The FAD assembly factor SdhE is a small bacterial protein that helps load the FAD cofactor onto succinate dehydrogenase. The nanobody followed here covers a face built from several helices and the loops beside them, together with the tail at the end of the chain. That face is mixed: leucine and aromatic side chains make greasy patches, while acidic, basic and amide groups sit among them, and exposed stretches of backbone offer hydrogen bonds. Structures and outcomes alike are computed, not measured: every effect comes from comparing how a structure prediction model scores the interfaces. Whether any of these designs really binds is unknown.

The target's sequence is: MTTEAELNRLKWQCRRGMLELDLFLQNFLEGSYNKLPQKDQGLFAELLSNTDQDLYAWLTGQEEPSNEAFKRMVKLIRQQPKTIF

The starting nanobody, the first parent, is: EVQLVESGGGLVQPGGSLRLSCTTSTSLSNILLSGWYRQAPGKQRELVASILNDRRINYADSMKGRFTISRDNARNTVFLEMNNLTTEDTAVYYCNALLWTGSKLWQAYWGQGTQVTVSS

Predicted starting complex, target first:
């Protein structure tokens, strides 16, 4: 269960200063994060510790992470439906 | 598949202006976000400007006031108007577009770039 303090930290971590990243990460946090199993909520938080360069390459489909759990999480974020945006 | 073609680059003197065009092979209505990036030799690719489908715009701080991004949905074209150019603006300029693909994934596509050279 995510506390208010933890959610505020995640909101801050989702502000990367790149419009693509901010759109994907902030929309996912707001619309999908709370519906995730606790294991996957932890994985999302861990994903945010990666560099902006890596996240950009992964979330825009230029590269895949080598970590299989990150690969799955990135796919979930990239699958946010067209209608959310 | 989806193709982005930049044009409008070239050689210009300091203080001059250029307008870059990025023509897409798909309707701009399919594009959530498009933008211009640039890469000078030996430097990392950097954001210049980006524009959302709802026309919200983001400019890199160093481009503020000199560059204008716009989109023309009827012509499937994204423009970058560049004014008061200096030698530090010399770079290859790339456009990109973020699209919802048939595989139900958001994907960025890039053009091959257009050279802008500012030289006296």
């Amino acid at each position: 269960m995510t506390t208010e303090a933890e959610l505020n930290r995640l909101k801050w971590q989702c502000r990367r200063g790149m419009l693509e990243l901010d759109l994907f990460l902030q929309n996912f946090l707001e619309g999908s994060y709370n519906k995730l199993p606790q294991k996957d909520q932890g994985l999302f938080a861990e994903l945010l510790s990666n560099t902006d360069q890596d996240l950009y390459a992964w979330l825009t489909g230029q590269e895949e992470p080598s970590n299989e759990a990150f690969k799955r999480m990135v796919k979930l974020i990239r699958q946010q439906p067209k209608t959310i945006f | 598949e989806v193709q982005l073609v930049e044009s409008g680059g070239g050689l210009v003197q300091p203080g001059g202006s250029l307008r870059l065009s990025c023509t897409t092979s798909t309707s701009l209505s399919n594009i959530l976000l498009s933008g211009w990036y640039r890469q000078a030799p030996g430097k990392q690719r950097e954001l210049v400007a980006s524009i959302l489908n709802d026309r919200r715009i983001n400019y890199a701080d160093s481009m503020k006031g000199r560059f204008t991004i716009s989109r023309d949905n009827a012509r499937n074209t994204v423009f970058l108007e560049m004014n008061n150019l200096t030698t530090e603006d010399t770079a290859v300029y790339y456009c990109n577009a973020l699209l919802w693909t048939g595989s139900k994934l958001w994907q960025a596509y890039w053009g091959q770039g257009t050279q802008v050279t500012v030289s006296s």

Residues are numbered sequentially along each chain, so the nanobody numbers do not follow an antibody scheme. Each variant is compared with the best design so far, called the parent.

What happens when CDR1 and CDR2 each receive an acid, through L32E and N58D? In the parent, Leu32 packs against the target's Phe85, while Asn58 sits only loosely near the target's Leu19. The variant is expected to be a much weaker binder, and the parent stays. The model finds no placement it trusts, so there are no new contacts to read. A charged carboxylate is probably a poor partner for Phe85's ring, though the two mutations cannot be separated.

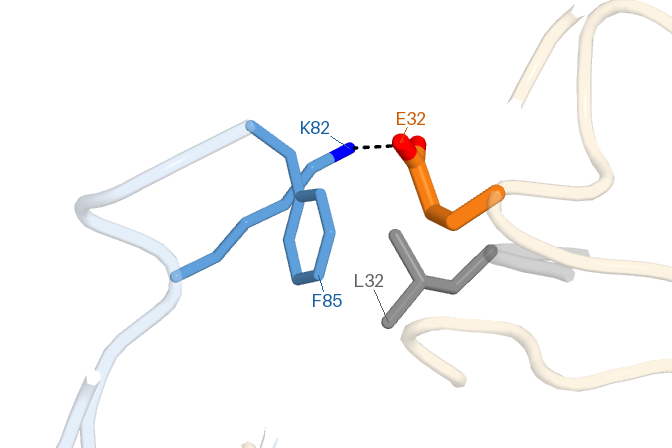
L32E beside the target's Lys82 and Phe85, with the old side chain in gray, the new one in orange and the target's residues in blue. These views use one predicted model apiece and draw its polar contacts as dashes; the text follows the consensus of the predictions, so the two can differ.

Can CDR3 take N96H together with W106G? Asn96 hydrogen-bonds to the target's Tyr56. Trp106 does far more: it packs on Phe24, Lys82 and Phe85, its side chain bonds to the backbone of Gln80, and its own backbone bonds to both the backbone and the side chain of Arg78. The modelled interaction gets much weaker, and the parent is kept. No reliable pose emerges. Glycine has no side chain to fill the space of an indole, which is a likely part of the problem, but N96H may contribute too.

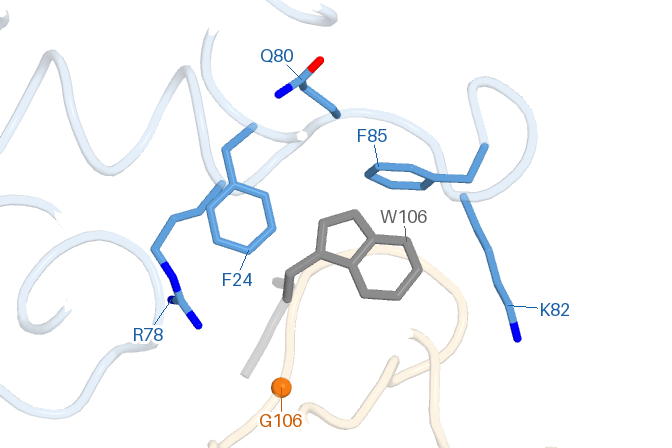
W106G, with the target's Phe24, Arg78, Gln80, Lys82 and Phe85.

Would N96R and L105Y suit the same loop? Asn96 holds its hydrogen bond to the target's Tyr56, and Leu105 packs on Arg78 and Gln79. This variant, too, is predicted to bind much more weakly, so nothing carries forward. The model again cannot place the binder with confidence. Both new side chains are much larger than the old ones, and crowding is a plausible cause, with no way to say at which position.

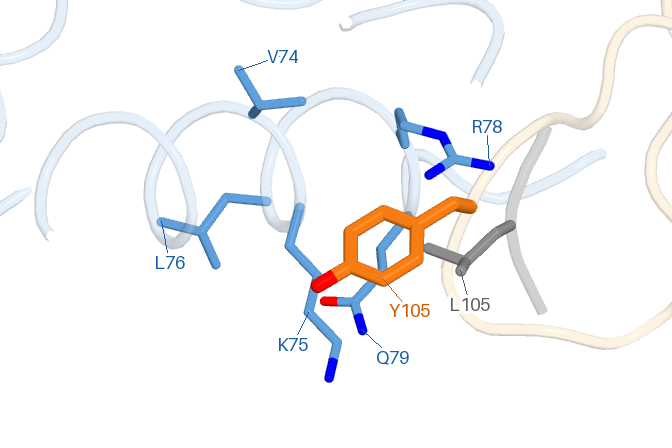
L105Y, with the variant laid onto the earlier design's pose, near the target's Val74, Lys75, Leu76, Arg78 and Gln79.

What if CDR1 is trimmed by L33V while CDR3 is stiffened by G102P? Leu33 packs on the target's Leu19 and Glu20; Gly102 has no steady contact with the target. The variant is expected to be a stronger binder, and both mutations enter the parent. Val33 now packs on Glu20 alone. Elsewhere, Asn58 gains a hydrogen bond to the backbone of Gly17 and Leu98 reaches Glu20, while Tyr37 loses its bond to Glu20. The smaller valine may let neighbouring residues settle closer, but the share owed to G102P is unknown.

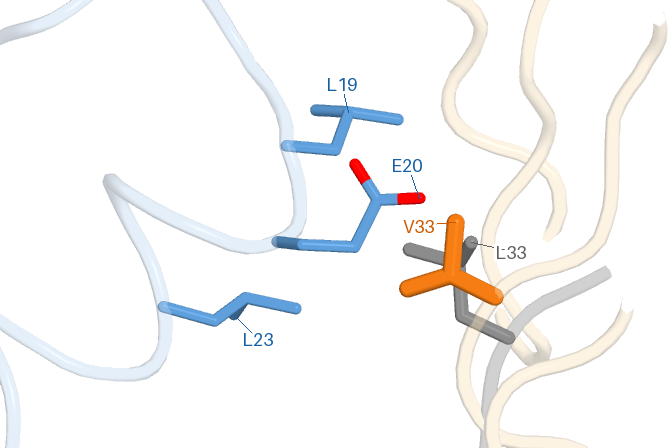
L33V, with the target's Leu19, Glu20 and Leu23.

Do N96P and L105W fit this new parent? The residues being replaced still do their earlier jobs, Asn96 bonding to the target's Tyr56 and Leu105 packing on Arg78 and Gln79. The modelled interaction becomes much weaker, and the parent is unchanged. Once more the complex has no dependable pose. Proline's side chain cannot supply the hydrogen bond that asparagine makes, which probably hurts; tryptophan's bulk at 105 may add to it.

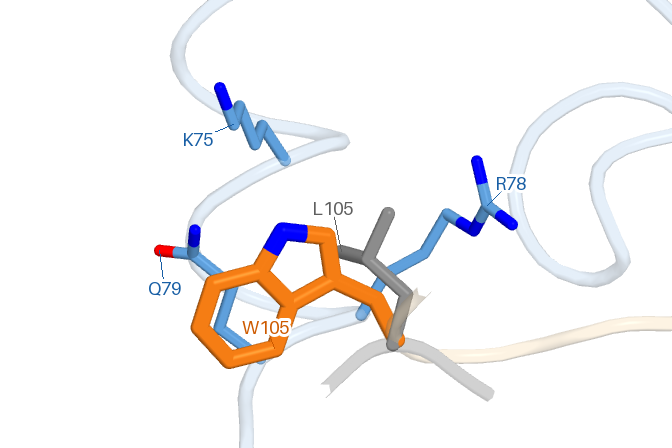
L105W, with the variant laid onto the earlier design's pose, near the target's Lys75, Arg78 and Gln79.

How does the interface respond to N58F with W106I, two hydrophobic replacements? Asn58 now bonds to the backbone of the target's Gly17 and packs on Leu19. Trp106 still spans Phe24, Lys82 and Phe85, with its hydrogen bonds to Arg78 and Gln80. The prediction is a much weaker binder, so the parent stands. The pose is lost to the model's doubt. Neither new side chain can form a hydrogen bond, so the side-chain bonds to Gly17 and Gln80 would both go, a likely but unisolated cost.

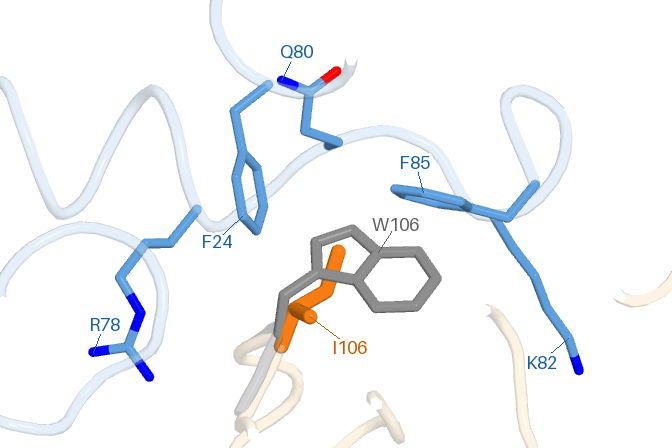
W106I, with the target's Phe24, Arg78, Gln80, Lys82 and Phe85.

Can V33P and L52R be accommodated side by side? Val33 packs on the target's Glu20, and Leu52, in CDR2, packs on Leu23. The variant is expected to be much weaker, and it is not carried forward. The binder shifts on the target. Arg52 still lies against Leu23, but Pro33 touches nothing steadily, Leu32 loses Leu23 and Phe85, and Asn58 loses Gly17. A charged arginine is a poor match for a leucine, which may be part of the reason.

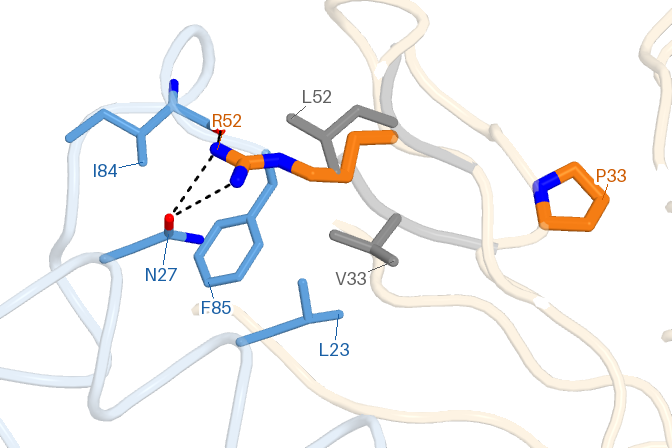
V33P and L52R, with the old binder laid onto the new pose, near the target's Leu23, Asn27, Ile84 and Phe85.

What do S50D in CDR2 and A108L in CDR3 do together? Ser50 only grazes the target's Leu19, while Ala108 shares a backbone-to-backbone hydrogen bond with Thr60. The modelled interaction gets much weaker, leaving the parent in place. Leu108 keeps that bond and even packs on Thr60 and Gln62. Asp50, however, sits close to Glu20, and contacts from Asn58 and Asn96 disappear. Repulsion between two negative charges is the likelier trouble, though A108L is not cleared.

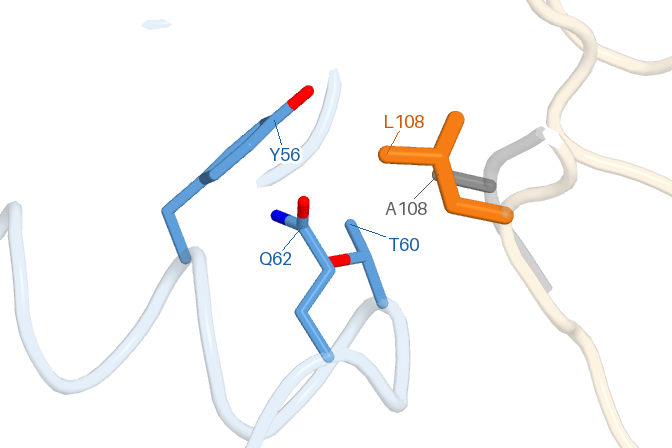
A108L, with the target's Tyr56, Thr60 and Gln62.

Could tyrosines at two neighbouring spots, V33Y and L52Y, make more of the target's helix? Val33 packs on Glu20 and Leu52 on Leu23. The variant is predicted to be a much weaker binder, and the parent remains. Yet Tyr33 gains a hydrogen bond to Glu20 while still packing there, and Tyr52 covers both Leu19 and Leu23. The losses lie around them: Leu32 leaves Leu23, Asn58 leaves Gly17 and Leu98 leaves Glu20. The two large rings perhaps push their neighbours away.

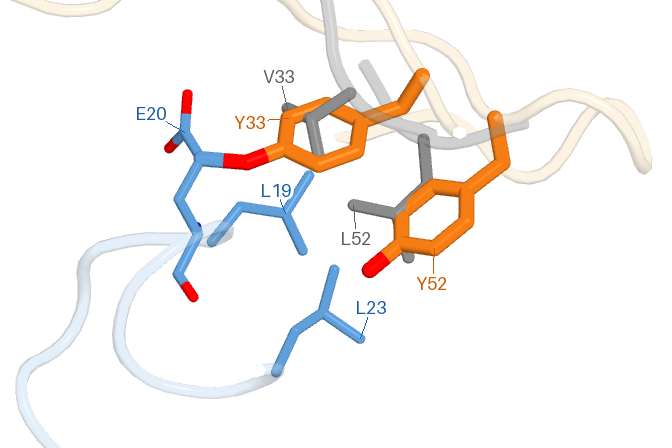
V33Y and L52Y, with the target's Leu19, Glu20 and Leu23.

Does L32F work alongside L52R? Leu32 packs on the target's Leu23 and Phe85, and Leu52 on Leu23 as well. This combination is expected to bind much more weakly, so the parent holds. No pose can be trusted. Arginine's charge again faces a greasy leucine, a probable handicap, but the result does not show whether phenylalanine at 32 would be tolerated alone.

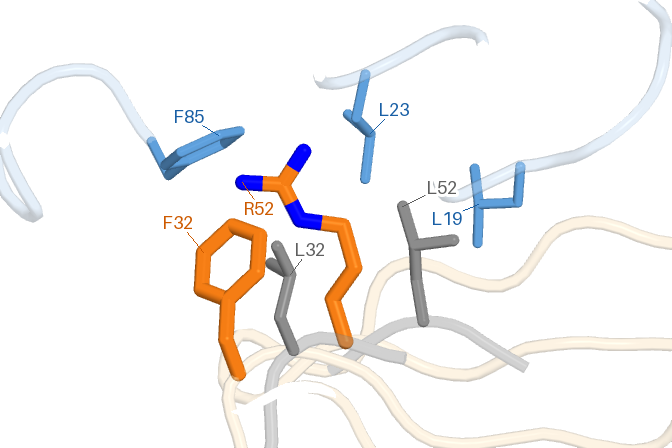
L32F and L52R, with the target's Leu19, Leu23 and Phe85.

What follows from I51M in CDR2 and L98Y in CDR3? Ile51 is only marginally in contact with the target's Leu19. Leu98 is more deeply involved, packing on Glu20, Phe24 and Thr60. The modelled interaction gets much weaker, and neither mutation is kept. The complex has no well-defined placement. Tyrosine is larger and more polar than leucine, which may not suit the space beside Phe24, although I51M could matter as well.

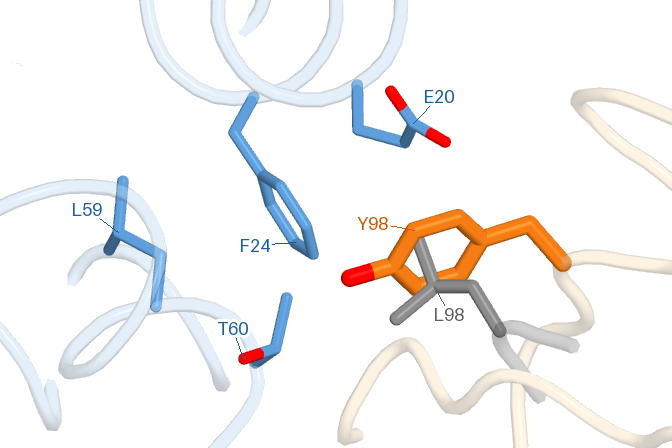
L98Y, with the target's Glu20, Phe24, Leu59 and Thr60.

Is L98F, paired with K104R, an easier change? Leu98 makes the same three contacts as before, and Lys104 lies loosely near the target's Arg78 and Gln79. The variant is expected to be a weaker binder, though not drastically so, and the parent stays. Phe98 keeps all three contacts, Arg104 sits much as lysine did, and Tyr37 even gains a hydrogen bond to Glu20. These contacts do not explain the loss.

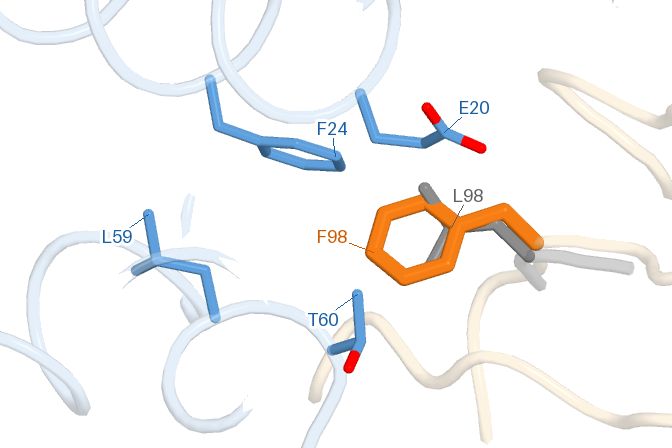
L98F, with the target's Glu20, Phe24, Leu59 and Thr60.

What if two residues away from the target lose their side chains, through R55G in CDR2 and L99G in CDR3? Neither Arg55 nor Leu99 has a steady contact with the target. The modelled interaction gets stronger, and both glycines join the parent. They touch nothing themselves. Asn30 gains a hydrogen bond to Lys82 and Ala108 packs on Gln62, but Asn58 loses Gly17 and Asn96 loses Tyr56. With gains and losses so mixed, the contacts do not account for the improvement.

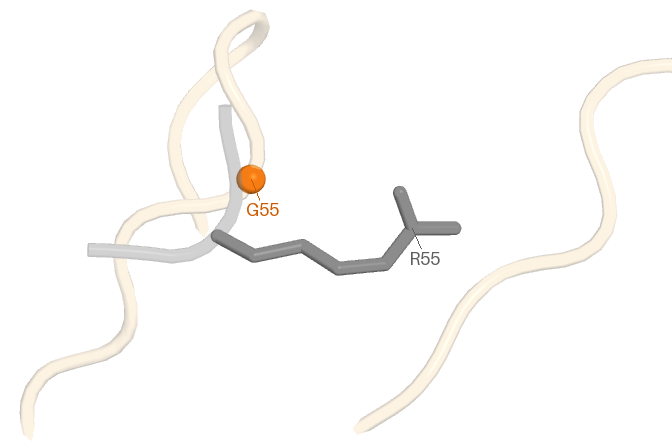
R55G, with no target residue close enough to be drawn.

How does L98G compare, again with K104R? Leu98 packs on the target's Glu20, Phe24 and Thr60, while Lys104 stays at the edge near Arg78 and Gln79. The prediction is a much weaker binder, and the parent is retained. The binder takes up a different pose in which Gly98 has no steady contact. K104R also accompanied L98F, whose loss was smaller, so glycine itself is predicted to be the worse choice at 98, probably because it removes the hydrophobic side chain.

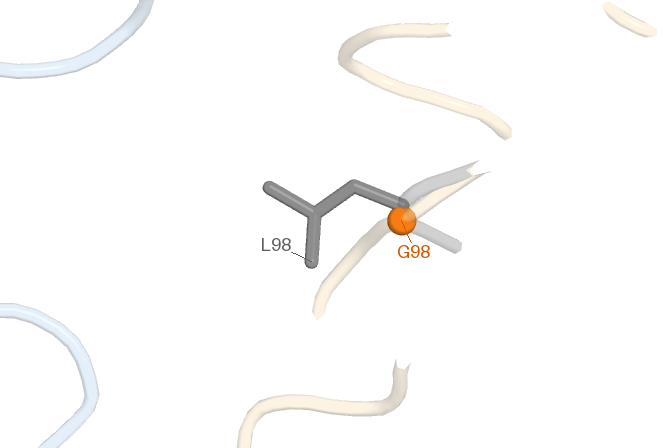
L98G, with the old binder laid onto the new pose and no target residue close enough to be drawn.

Can S34N in CDR1 and Q107Y in CDR3 improve on this parent or not? Ser34 has no steady contact. Gln107 is busy: its side chain hydrogen-bonds to the backbone of Thr60 and Gly61 and to Arg78, and it packs on Gly61. The variant is expected to be a stronger binder, and both mutations are carried forward. Tyr107 keeps only the packing on Gly61. In exchange, Asn58 regains Gly17, Asn96 regains Tyr56, and the backbone of Ala108 bonds to Gln62, while Asn30 loses Lys82. The restored bonds may outweigh those lost, but neither mutation can claim the credit.

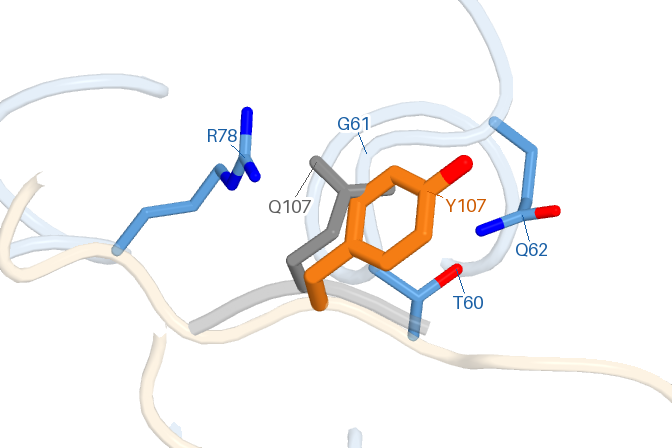
Q107Y, with the target's Thr60, Gly61, Gln62 and Arg78.

Does CDR2 accept opposite charges, N53K and N58E? Asn53 makes no steady contact, whereas Asn58 bonds to the backbone of the target's Gly17 and packs on Leu19. The modelled interaction gets weaker, so the parent is unchanged. Glu58 still packs on Leu19 but no longer bonds to Gly17, and Val33 loses Leu19. The missing hydrogen bond is a reasonable explanation, with some doubt left over N53K.

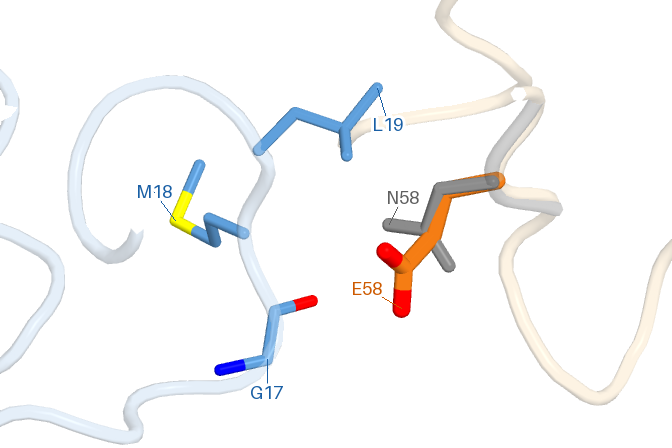
N58E, with the target's Gly17, Met18 and Leu19.

What do two glutamates bring, with I51E and N96E? Ile51 lies at the margin of the target's Leu19, and Asn96 hydrogen-bonds to Tyr56. The variant is predicted to be a much weaker binder, and the parent stays. Its pose is too uncertain to interpret. A charge beside Leu19 is a poor match in polarity, which may weigh here, but the two mutations remain tangled.

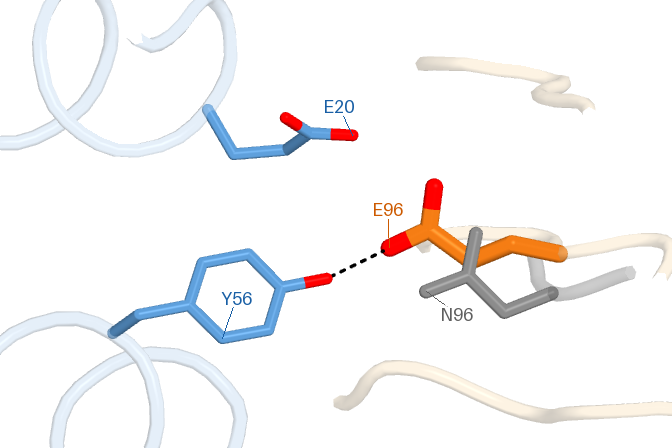
N96E, with the target's Glu20 and Tyr56.

How much side chain do positions 32 and 105 need, as probed by L32A and L105T? Leu32 packs on the target's Leu23 and Phe85, and Leu105 on Arg78 and Gln79. The modelled interaction becomes much weaker, and the parent is kept. Ala32 reaches only Phe85, and Thr105 makes just fleeting contact with its old partners. New touches elsewhere, including a hydrogen bond from Gln44 to Gln53, do not compensate. Lost hydrophobic surface is the likely reason, at one position or both.

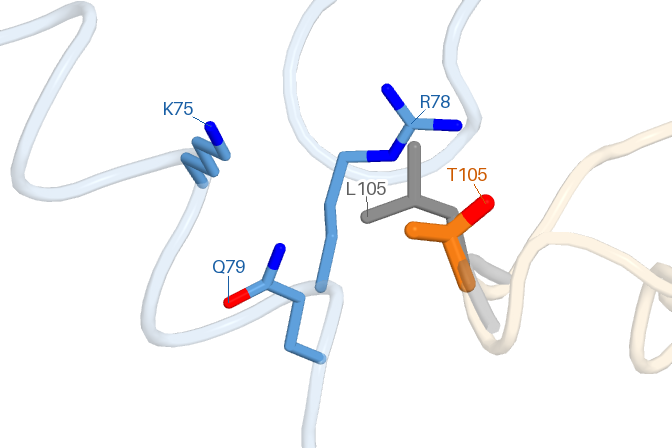
L105T, with the target's Lys75, Arg78 and Gln79.

Would V33H and N96L trade well, one turning polar and the other greasy? Val33 packs on the target's Leu19 and Glu20, and Asn96 bonds to Tyr56. The variant is expected to be a much weaker binder and is set aside. The model commits to no pose. Leucine cannot make asparagine's side-chain hydrogen bond, a probable cost, while the effect of histidine stays unresolved.

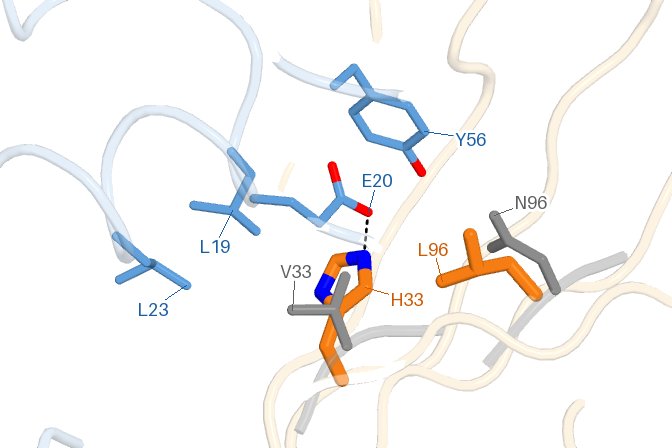
V33H and N96L, with the target's Leu19, Glu20, Leu23 and Tyr56.

The best design overall is therefore the parent that carries L33V, G102P, R55G, L99G, S34N and Q107Y. It is predicted to be a much stronger binder than the starting nanobody, and its modelled interface is confident. Its sequence is: EVQLVESGGGLVQPGGSLRLSCTTSTSLSNILVNGWYRQAPGKQRELVASILNDGRINYADSMKGRFTISRDNARNTVFLEMNNLTTEDTAVYYCNALGWTPSKLWYAYWGQGTQVTVSS

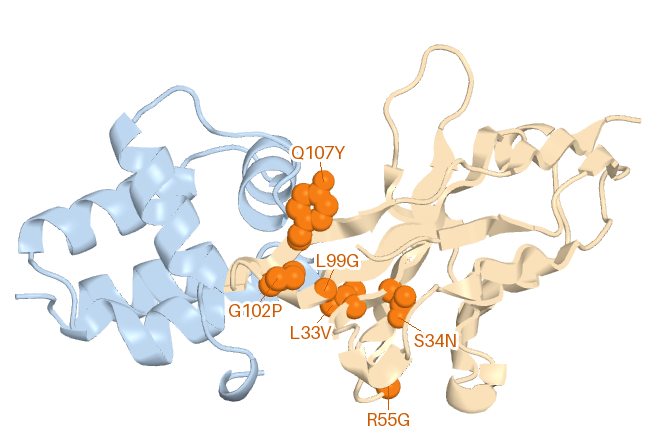
The whole final complex, with the target in pale blue, the binder in pale orange and the side chains that differ from the start as orange spheres.

What, then, does this face of SdhE want from a binder? The predictions favor a hydrophobic core with a few well-placed polar groups. Trp106 is the broadest anchor, joining the target's Phe24, Lys82 and Phe85 and bonding to Arg78 and Gln80; both replacements came out much weaker, each with a partner mutation. Leucines suit positions 32, 52, 98 and 105, where they meet Leu23, Phe85, Phe24 and the helix end at Arg78 and Gln79. The evidence is clearest at 98, where phenylalanine is predicted to cost less than glycine. At 33, a compact valine is favored over proline, tyrosine or histidine, though every comparison there is shared with another change.

Asparagine looks best at two places: 96, for its bond to Tyr56, and 58, for its bond to the backbone of Gly17. No substitute tried at either position did well, again always in pairs. Position 107 is more forgiving, since tyrosine could replace glutamine in a variant that improved. The backbone of Ala108 adds bonds to Thr60 and Gln62.

The predictions advise against acids near Glu20 and Leu19, charged side chains against the leucine patch, and large rings crowded into positions 33 and 52 together. They also show that extra contacts do not guarantee a better design, and that changes away from the target, such as R55G with L99G, can accompany a gain the contacts cannot explain.